Designing a minibinder for a replication factor A C-terminal domain

The target is a replication factor A C-terminal domain-containing protein from Mesangiospermae, possibly just one domain of it.

Target sequence: MESDQTVLCQLLAVDLSDYCYRVCSRCERVLPGDNNKCVFSSASSLCKFCQSNEPKLLYRILMSVVTDTSVKTVICFDRAATVLFGCSADEFFHFTKLNPKAASMVNQVFDGEMLRMTLTRPRNLNAQHMRVTSVVPLRSGFQPAIVTLRQLCCTQSASLGGGLFYNK

Starting design: QSSSAMAKLLKLLGKKNPEAAEIKMELLSLSGFSFSGLGFGSSSDDDDDDDEEEKEEKEEELADRYHKLFKKDKKDLLEALAEFIRAQ

Predicted structure:
């Protein structure tokens, strides 16, 4: 066990200004020219190892937490962030395109949540933030953010379909 | 310094909502924190699975109560947290 540590914390905020990055959907290597989410993509989508041109998004989210020792900024990667959000980064990105206010609601959704986190020191000496490798919400009624956001964003447009997850 | 930071946070929370501060303190105690930092000081006198399950149930109950307080008294609790953050 290298430098992993497990801490109790309160989630204060997530920074969604740059919450994801592009990787090859087959091998998950970071794609070159990861420089925007605009519709005009660069020709750098091709994965040189897989020869695949199908990028996908992974989460990379800066979070502020209060631990037993201090207030910290940590970086939450895809596996742990998926526990909190309940969907892939692609699904969340698509959801925010259909519901432009959704991203602004995320911090309210996470208000008051207590988490057990496992933190690891970054290998890159230039990196500033401890990395979140796993997260376990403590509250029994915790719901991943996508569940709550669907309820908040789509209640008035309740189309006939039936189930809670029907909305796509 | 770590003990000092948590003690300061608990004091600020206690001014706004003493129950919220008590809940955080109890959560830390159940997790084996002694204000010295790491971990589950899991004083596992006995390897009793029921004890661990009981601790998890208590942790969930405390987290549920804290969440309800935070939603009810959000403005006051956020103010205390903001003051704590500025002091860091």

The starting design is an 88-residue minibinder whose four helices all touch the target. Helices 1 and 2 meet target strand residues L8, Q10, V66 and M114 and the loop at D68. Helix 3 runs across target residues G112 and R116 and the L138 to S140 loop, while helix 4 reaches target residues L12, V71 and D111. All structures and effects on binding here are computed, and none has been tested by experiment. Every swap is in the binder, and each design is built on the running best.

1. The first design swaps A to L at position 63 and F to H at position 70, and predicted binding falls sharply. In helix 3, A63 sits against target L138 and R139, and F70 against target D111 and G112. The variant has no reliable placement on the target. Leucine may crowd the first site, or polar histidine may cover the second poorly. The starting design remains the running best.

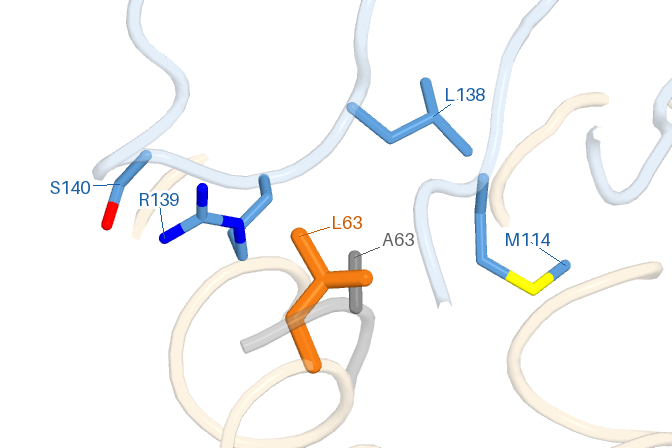
A to L at position 63, laid onto the earlier pose near target M114, L138, R139 and S140, with the old side chain gray, the new one orange and target residues blue. These views use one predicted model apiece and draw its polar contacts as dashes; the text follows the consensus of the predictions, so the two can differ.

2. Swapping E to V at position 59, E to H at position 60 and K to Y at position 74 is predicted to leave the design far behind the running best. E59 and K74 form salt bridges with target R116 and D111, and E60 touches target S140. No dependable pose emerges. Removing both charge pairs is a plausible cause, though the swaps cannot be separated, and all are dropped.

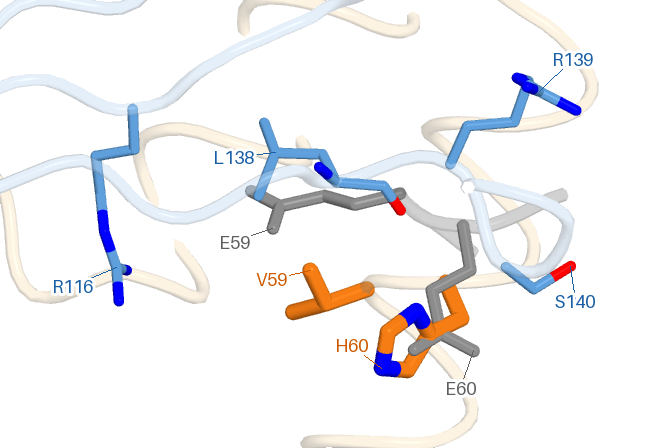
E to V at position 59 and E to H at position 60, with target R116, L138, R139 and S140.

3. Relative to the running best, the design with M to F at position 6 is predicted to bind better. This helix 1 residue rests against target D68 before and after, while binder F33 loses its contact with D68. The contacts do not explain the gain, though a rigid ring may fill the space better than flexible methionine. F6 is carried forward.

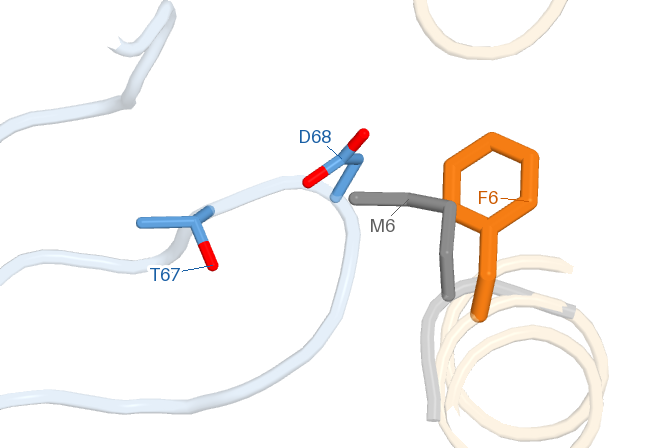
M to F at position 6, beside target T67 and D68.

4. After Y to M at position 66, predicted affinity drops steeply. Y66, in helix 3, lies against target Q10 and M114 and hydrogen bonds to Q10. Methionine keeps the hydrophobic character but lacks the ring and hydroxyl, and the model no longer settles on a pose. The side-chain bond to Q10 may be what is missing. The swap is discarded.

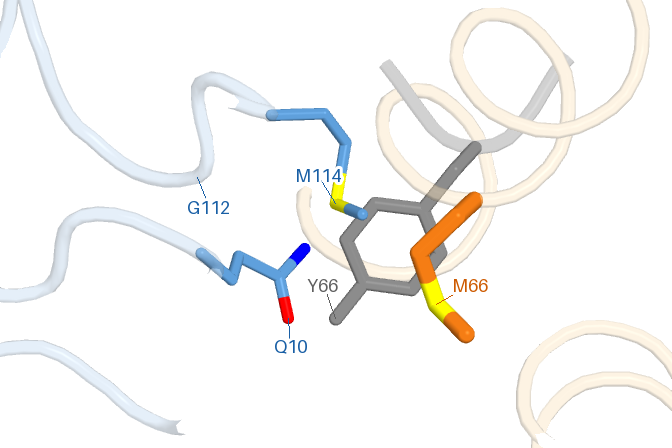
Y to M at position 66, with target Q10, G112 and M114.

5. With E to R at position 60, Y to M at position 66 and L to Y at position 77, the target is predicted to be engaged better than by the running best. R60 touches target S140 as E60 did. M66 keeps contact with target Q10 and M114, with a backbone hydrogen bond to Q10. In helix 4, where L77 had no consistent contact, Y77 leans on Q10 and hydrogen bonds to it.

   The pose shifts: binder F6 leaves target D68 and meets L8 and C9, binder A5 pairs backbone to backbone with D68, and binder K24 releases Q10. Since M66 alone fared so badly, Y77 plausibly replaces the lost tyrosine, although R60 may contribute. All three swaps are kept.

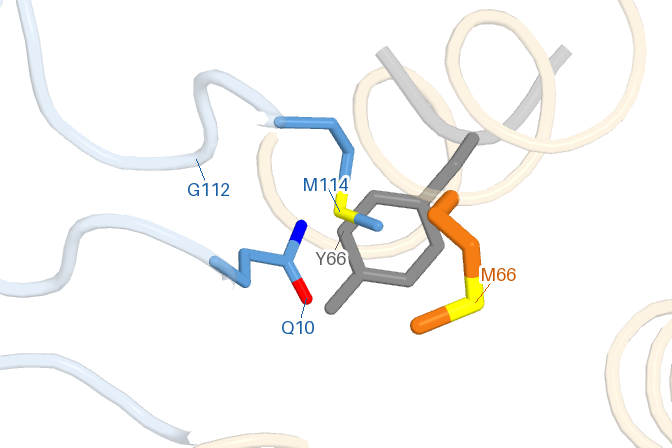
Y to M at position 66, shown with target Q10, G112 and M114.

6. For F to V at position 84, predicted binding moves upward. In the current pose, neither residue holds a lasting target contact from this helix 4 position. Elsewhere, binder A5 lets go of target T69, binder F70 leaves target Q10, and M66 loses its backbone bond to Q10. These losses do not account for the gain; a smaller side chain may simply let the helix settle. V84 joins the running best.

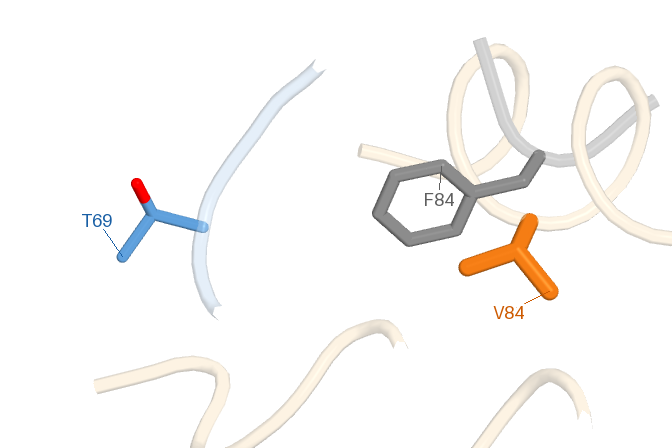
F to V at position 84, near target T69.

7. The design with D to S at position 51 roughly matches the running best in predicted binding. Neither residue, in an acidic stretch of helix 3, engages the target, so removing one charge here seems to matter little. D51 stays.

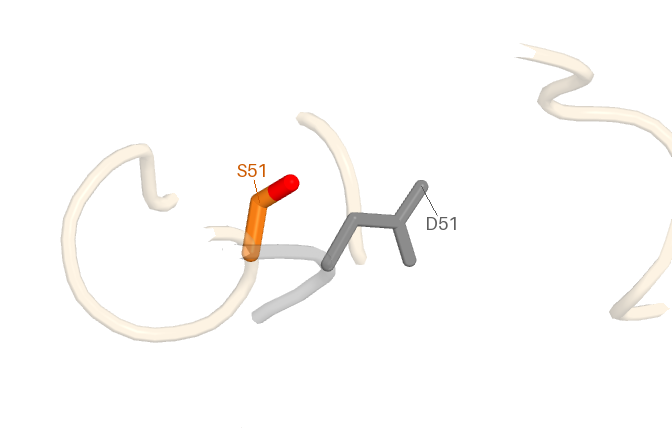
D to S at position 51, with no target residue close enough to draw.

8. The design with F to I at position 6 and F to W at position 70 is predicted to bind far worse than the running best. F6 spans target L8, C9, Q10, V66, T67 and D68, whereas I6 reaches only T67 and D68. W70 retains target D111 and G112, adding contact with L12 and a hydrogen bond to D111, but binder K71 loses its bonds to the backbone of target Q108 and D111. Isoleucine may underfill one site while tryptophan displaces a neighbor at the other. Both phenylalanines stay.

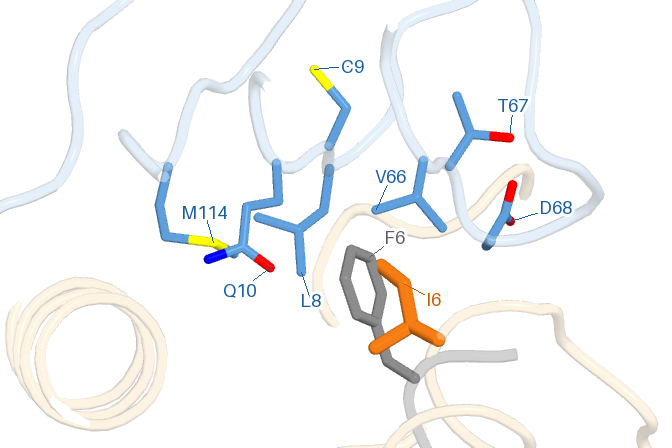
F to I at position 6, among target L8, C9, Q10, V66, T67, D68 and M114.

9. Following D to K at position 64, F to H at position 70 and K to M at position 74, modeled affinity decreases greatly. D64 hydrogen bonds to the side chain and backbone of target S140 and lies beside R139, where lysine would bring a like charge. F70 covers target D111 and G112, and K74 pairs with D111, which neutral methionine cannot do. The variant finds no convincing pose, so the blame cannot be divided, and nothing is kept.

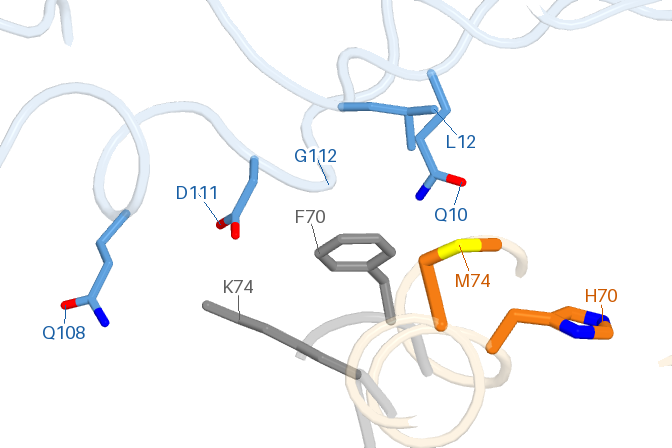
F to H at position 70 and K to M at position 74, laid onto the earlier pose near target Q10, L12, Q108, D111 and G112.

10. With L to I at position 9 and I to Q at position 85, the binder is expected to engage the target better than the running best. I9, in helix 1, grazes target V66, where L9 had no regular contact. Q85, in helix 4, rests on target V71 as I85 did, and binder F70 gains contact with target L12. These small adjustments suggest a snugger fit without singling out either swap. Both are carried forward.

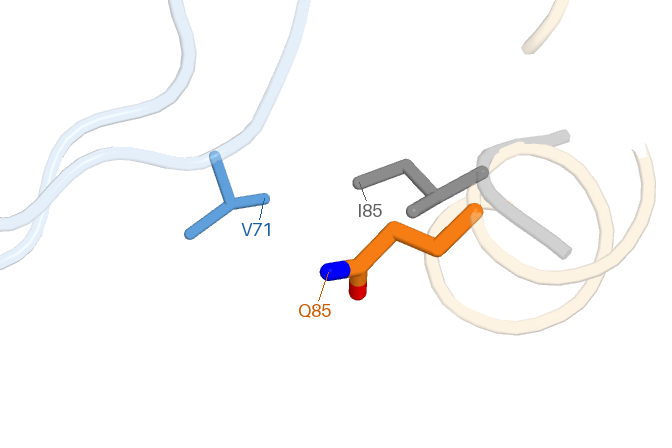
I to Q at position 85, beside target V71.

11. For E to D at position 22, D to N at position 73 and L to A at position 81, predicted binding shows no real movement. Positions 22 and 73 stay clear of the target. L81 covers hydrophobic target residues L12, V66 and V71, while A81 only brushes L12 and V71. New contacts may compensate: binder I9 settles on target V66, A5 reaches target S70, and M66 regains its backbone bond to target Q10. The running best is unchanged.

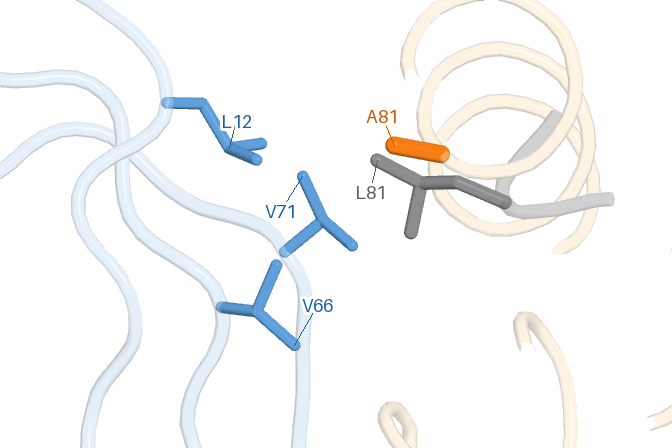
L to A at position 81, with target L12, V66 and V71.

12. A design with S to P at position 3 and S to G at position 34 is predicted to be about level with the running best. S3, in the opening loop, just skims target D68, and P3 gives that up. Position 34, in helix 2, has no persistent contact either way. Little is at stake at the interface, and neither swap is kept.

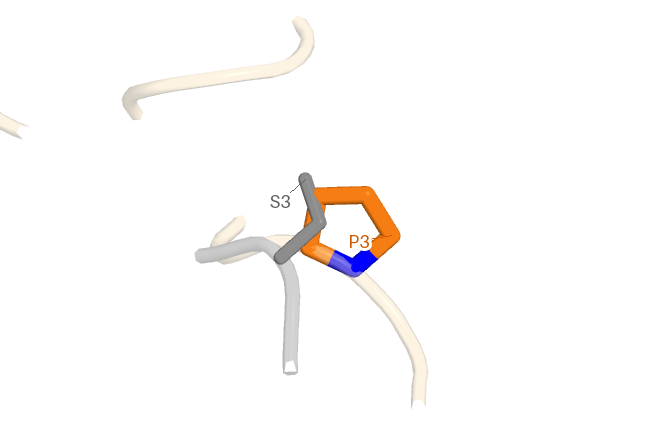
S to P at position 3, with no target residue within drawing range.

13. The design with G to A at position 14 is expected to bind about as well as the running best. Alanine generally suits a helix better than glycine, but neither engages the target from this spot in helix 1. G14 remains.

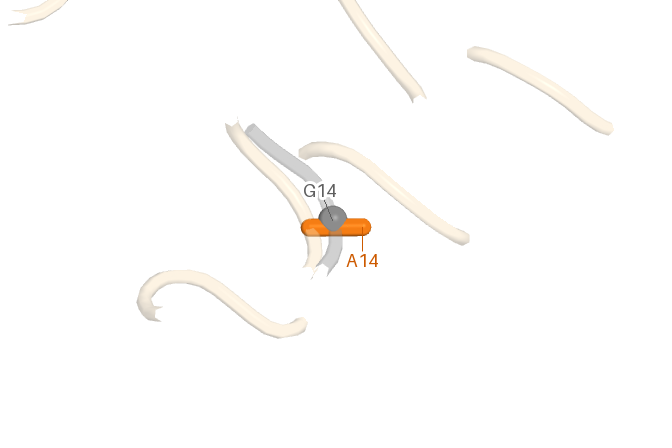
G to A at position 14, with no target residue near enough to show.

14. After R to Q at position 60, L to K at position 62 and A to L at position 63, predicted affinity is far lower. R60 touches target S140, L62 grazes target L8, and A63 tucks against target M114 and L138. No trustworthy pose remains. L63 also appeared in the first design, with the same result, which hints at limited room here, although it is never tested alone. The swaps are dropped.

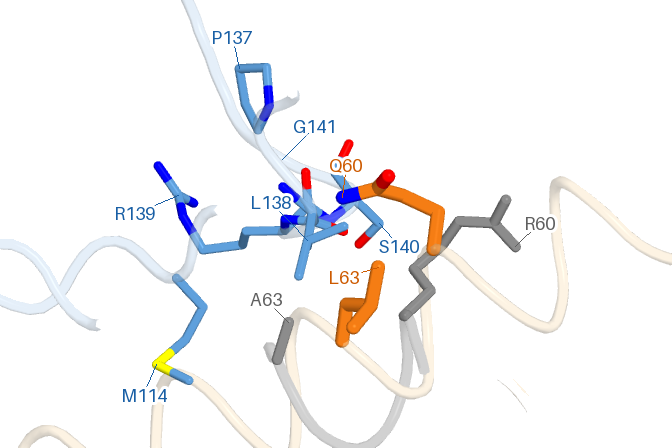
R to Q at position 60 and A to L at position 63, laid onto the earlier pose near target M114 and the P137 to G141 stretch.

15. With E to I at position 59, the target is predicted to be engaged about as well as by the running best. E59 forms a salt bridge with target R116 and touches L138, while I59 makes only glancing contact with both. Binder E56 takes over the salt bridge, which may explain the tolerance, even though binder R60 leaves target S140 and approaches the like-charged R116. E59 is retained.

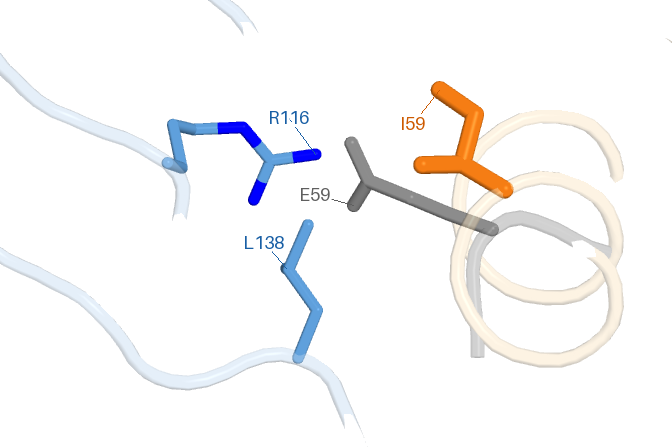
E to I at position 59, with target R116 and L138.

16. For A to V at position 7, predicted binding stays essentially flat. Although it adjoins F6 in helix 1, this position makes no sustained target contact with either side chain. A7 stays.

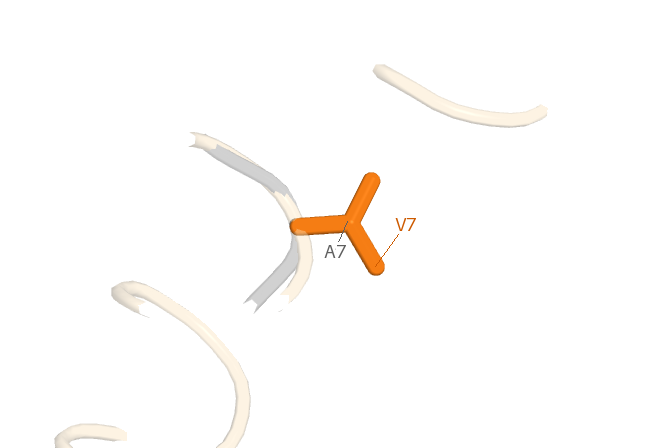
A to V at position 7, with no target residue close enough to appear.

The overall best is design 10, predicted to bind far better than the start, with a confidently modeled interface. It carries F6, I9, R60, M66, Y77, V84 and Q85.

Final design: QSSSAFAKILKLLGKKNPEAAEIKMELLSLSGFSFSGLGFGSSSDDDDDDDEEEKEEKERELADRMHKLFKKDKKDYLEALAEVQRAQ

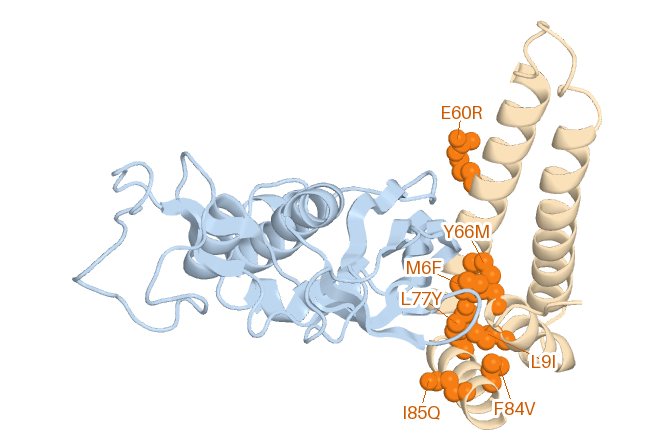
The final complex, with the target pale blue, the binder pale orange and side chains that differ from the start as orange spheres.

On the target's strands, the predictions favor phenylalanine at binder position 6, spread over target L8 to Q10, V66, T67 and M114, with binder A5 bonded to the backbone of target D68. They also favor a tyrosine that hydrogen bonds to target Q10, from binder position 66 or, as in the final design, 77. Binder L81 and Q85 cover target V71, though alanine at 81 is tolerated alongside other swaps, and valine is preferred to phenylalanine at 84.

Around the target's loops, the better-predicted designs keep a small A63 against target L138, an acidic D64 at target R139 and S140, and F70 over target G112. Binder K71 and K74 pair with target D111, and an acid at binder position 59 or 56 pairs with target R116.

The predictions argue against removing Y66 without another side-chain partner for target Q10. They also warn against shrinking F6, enlarging A63, reversing the charge of D64, replacing F70 or neutralizing K74, although those warnings all come from combined swaps.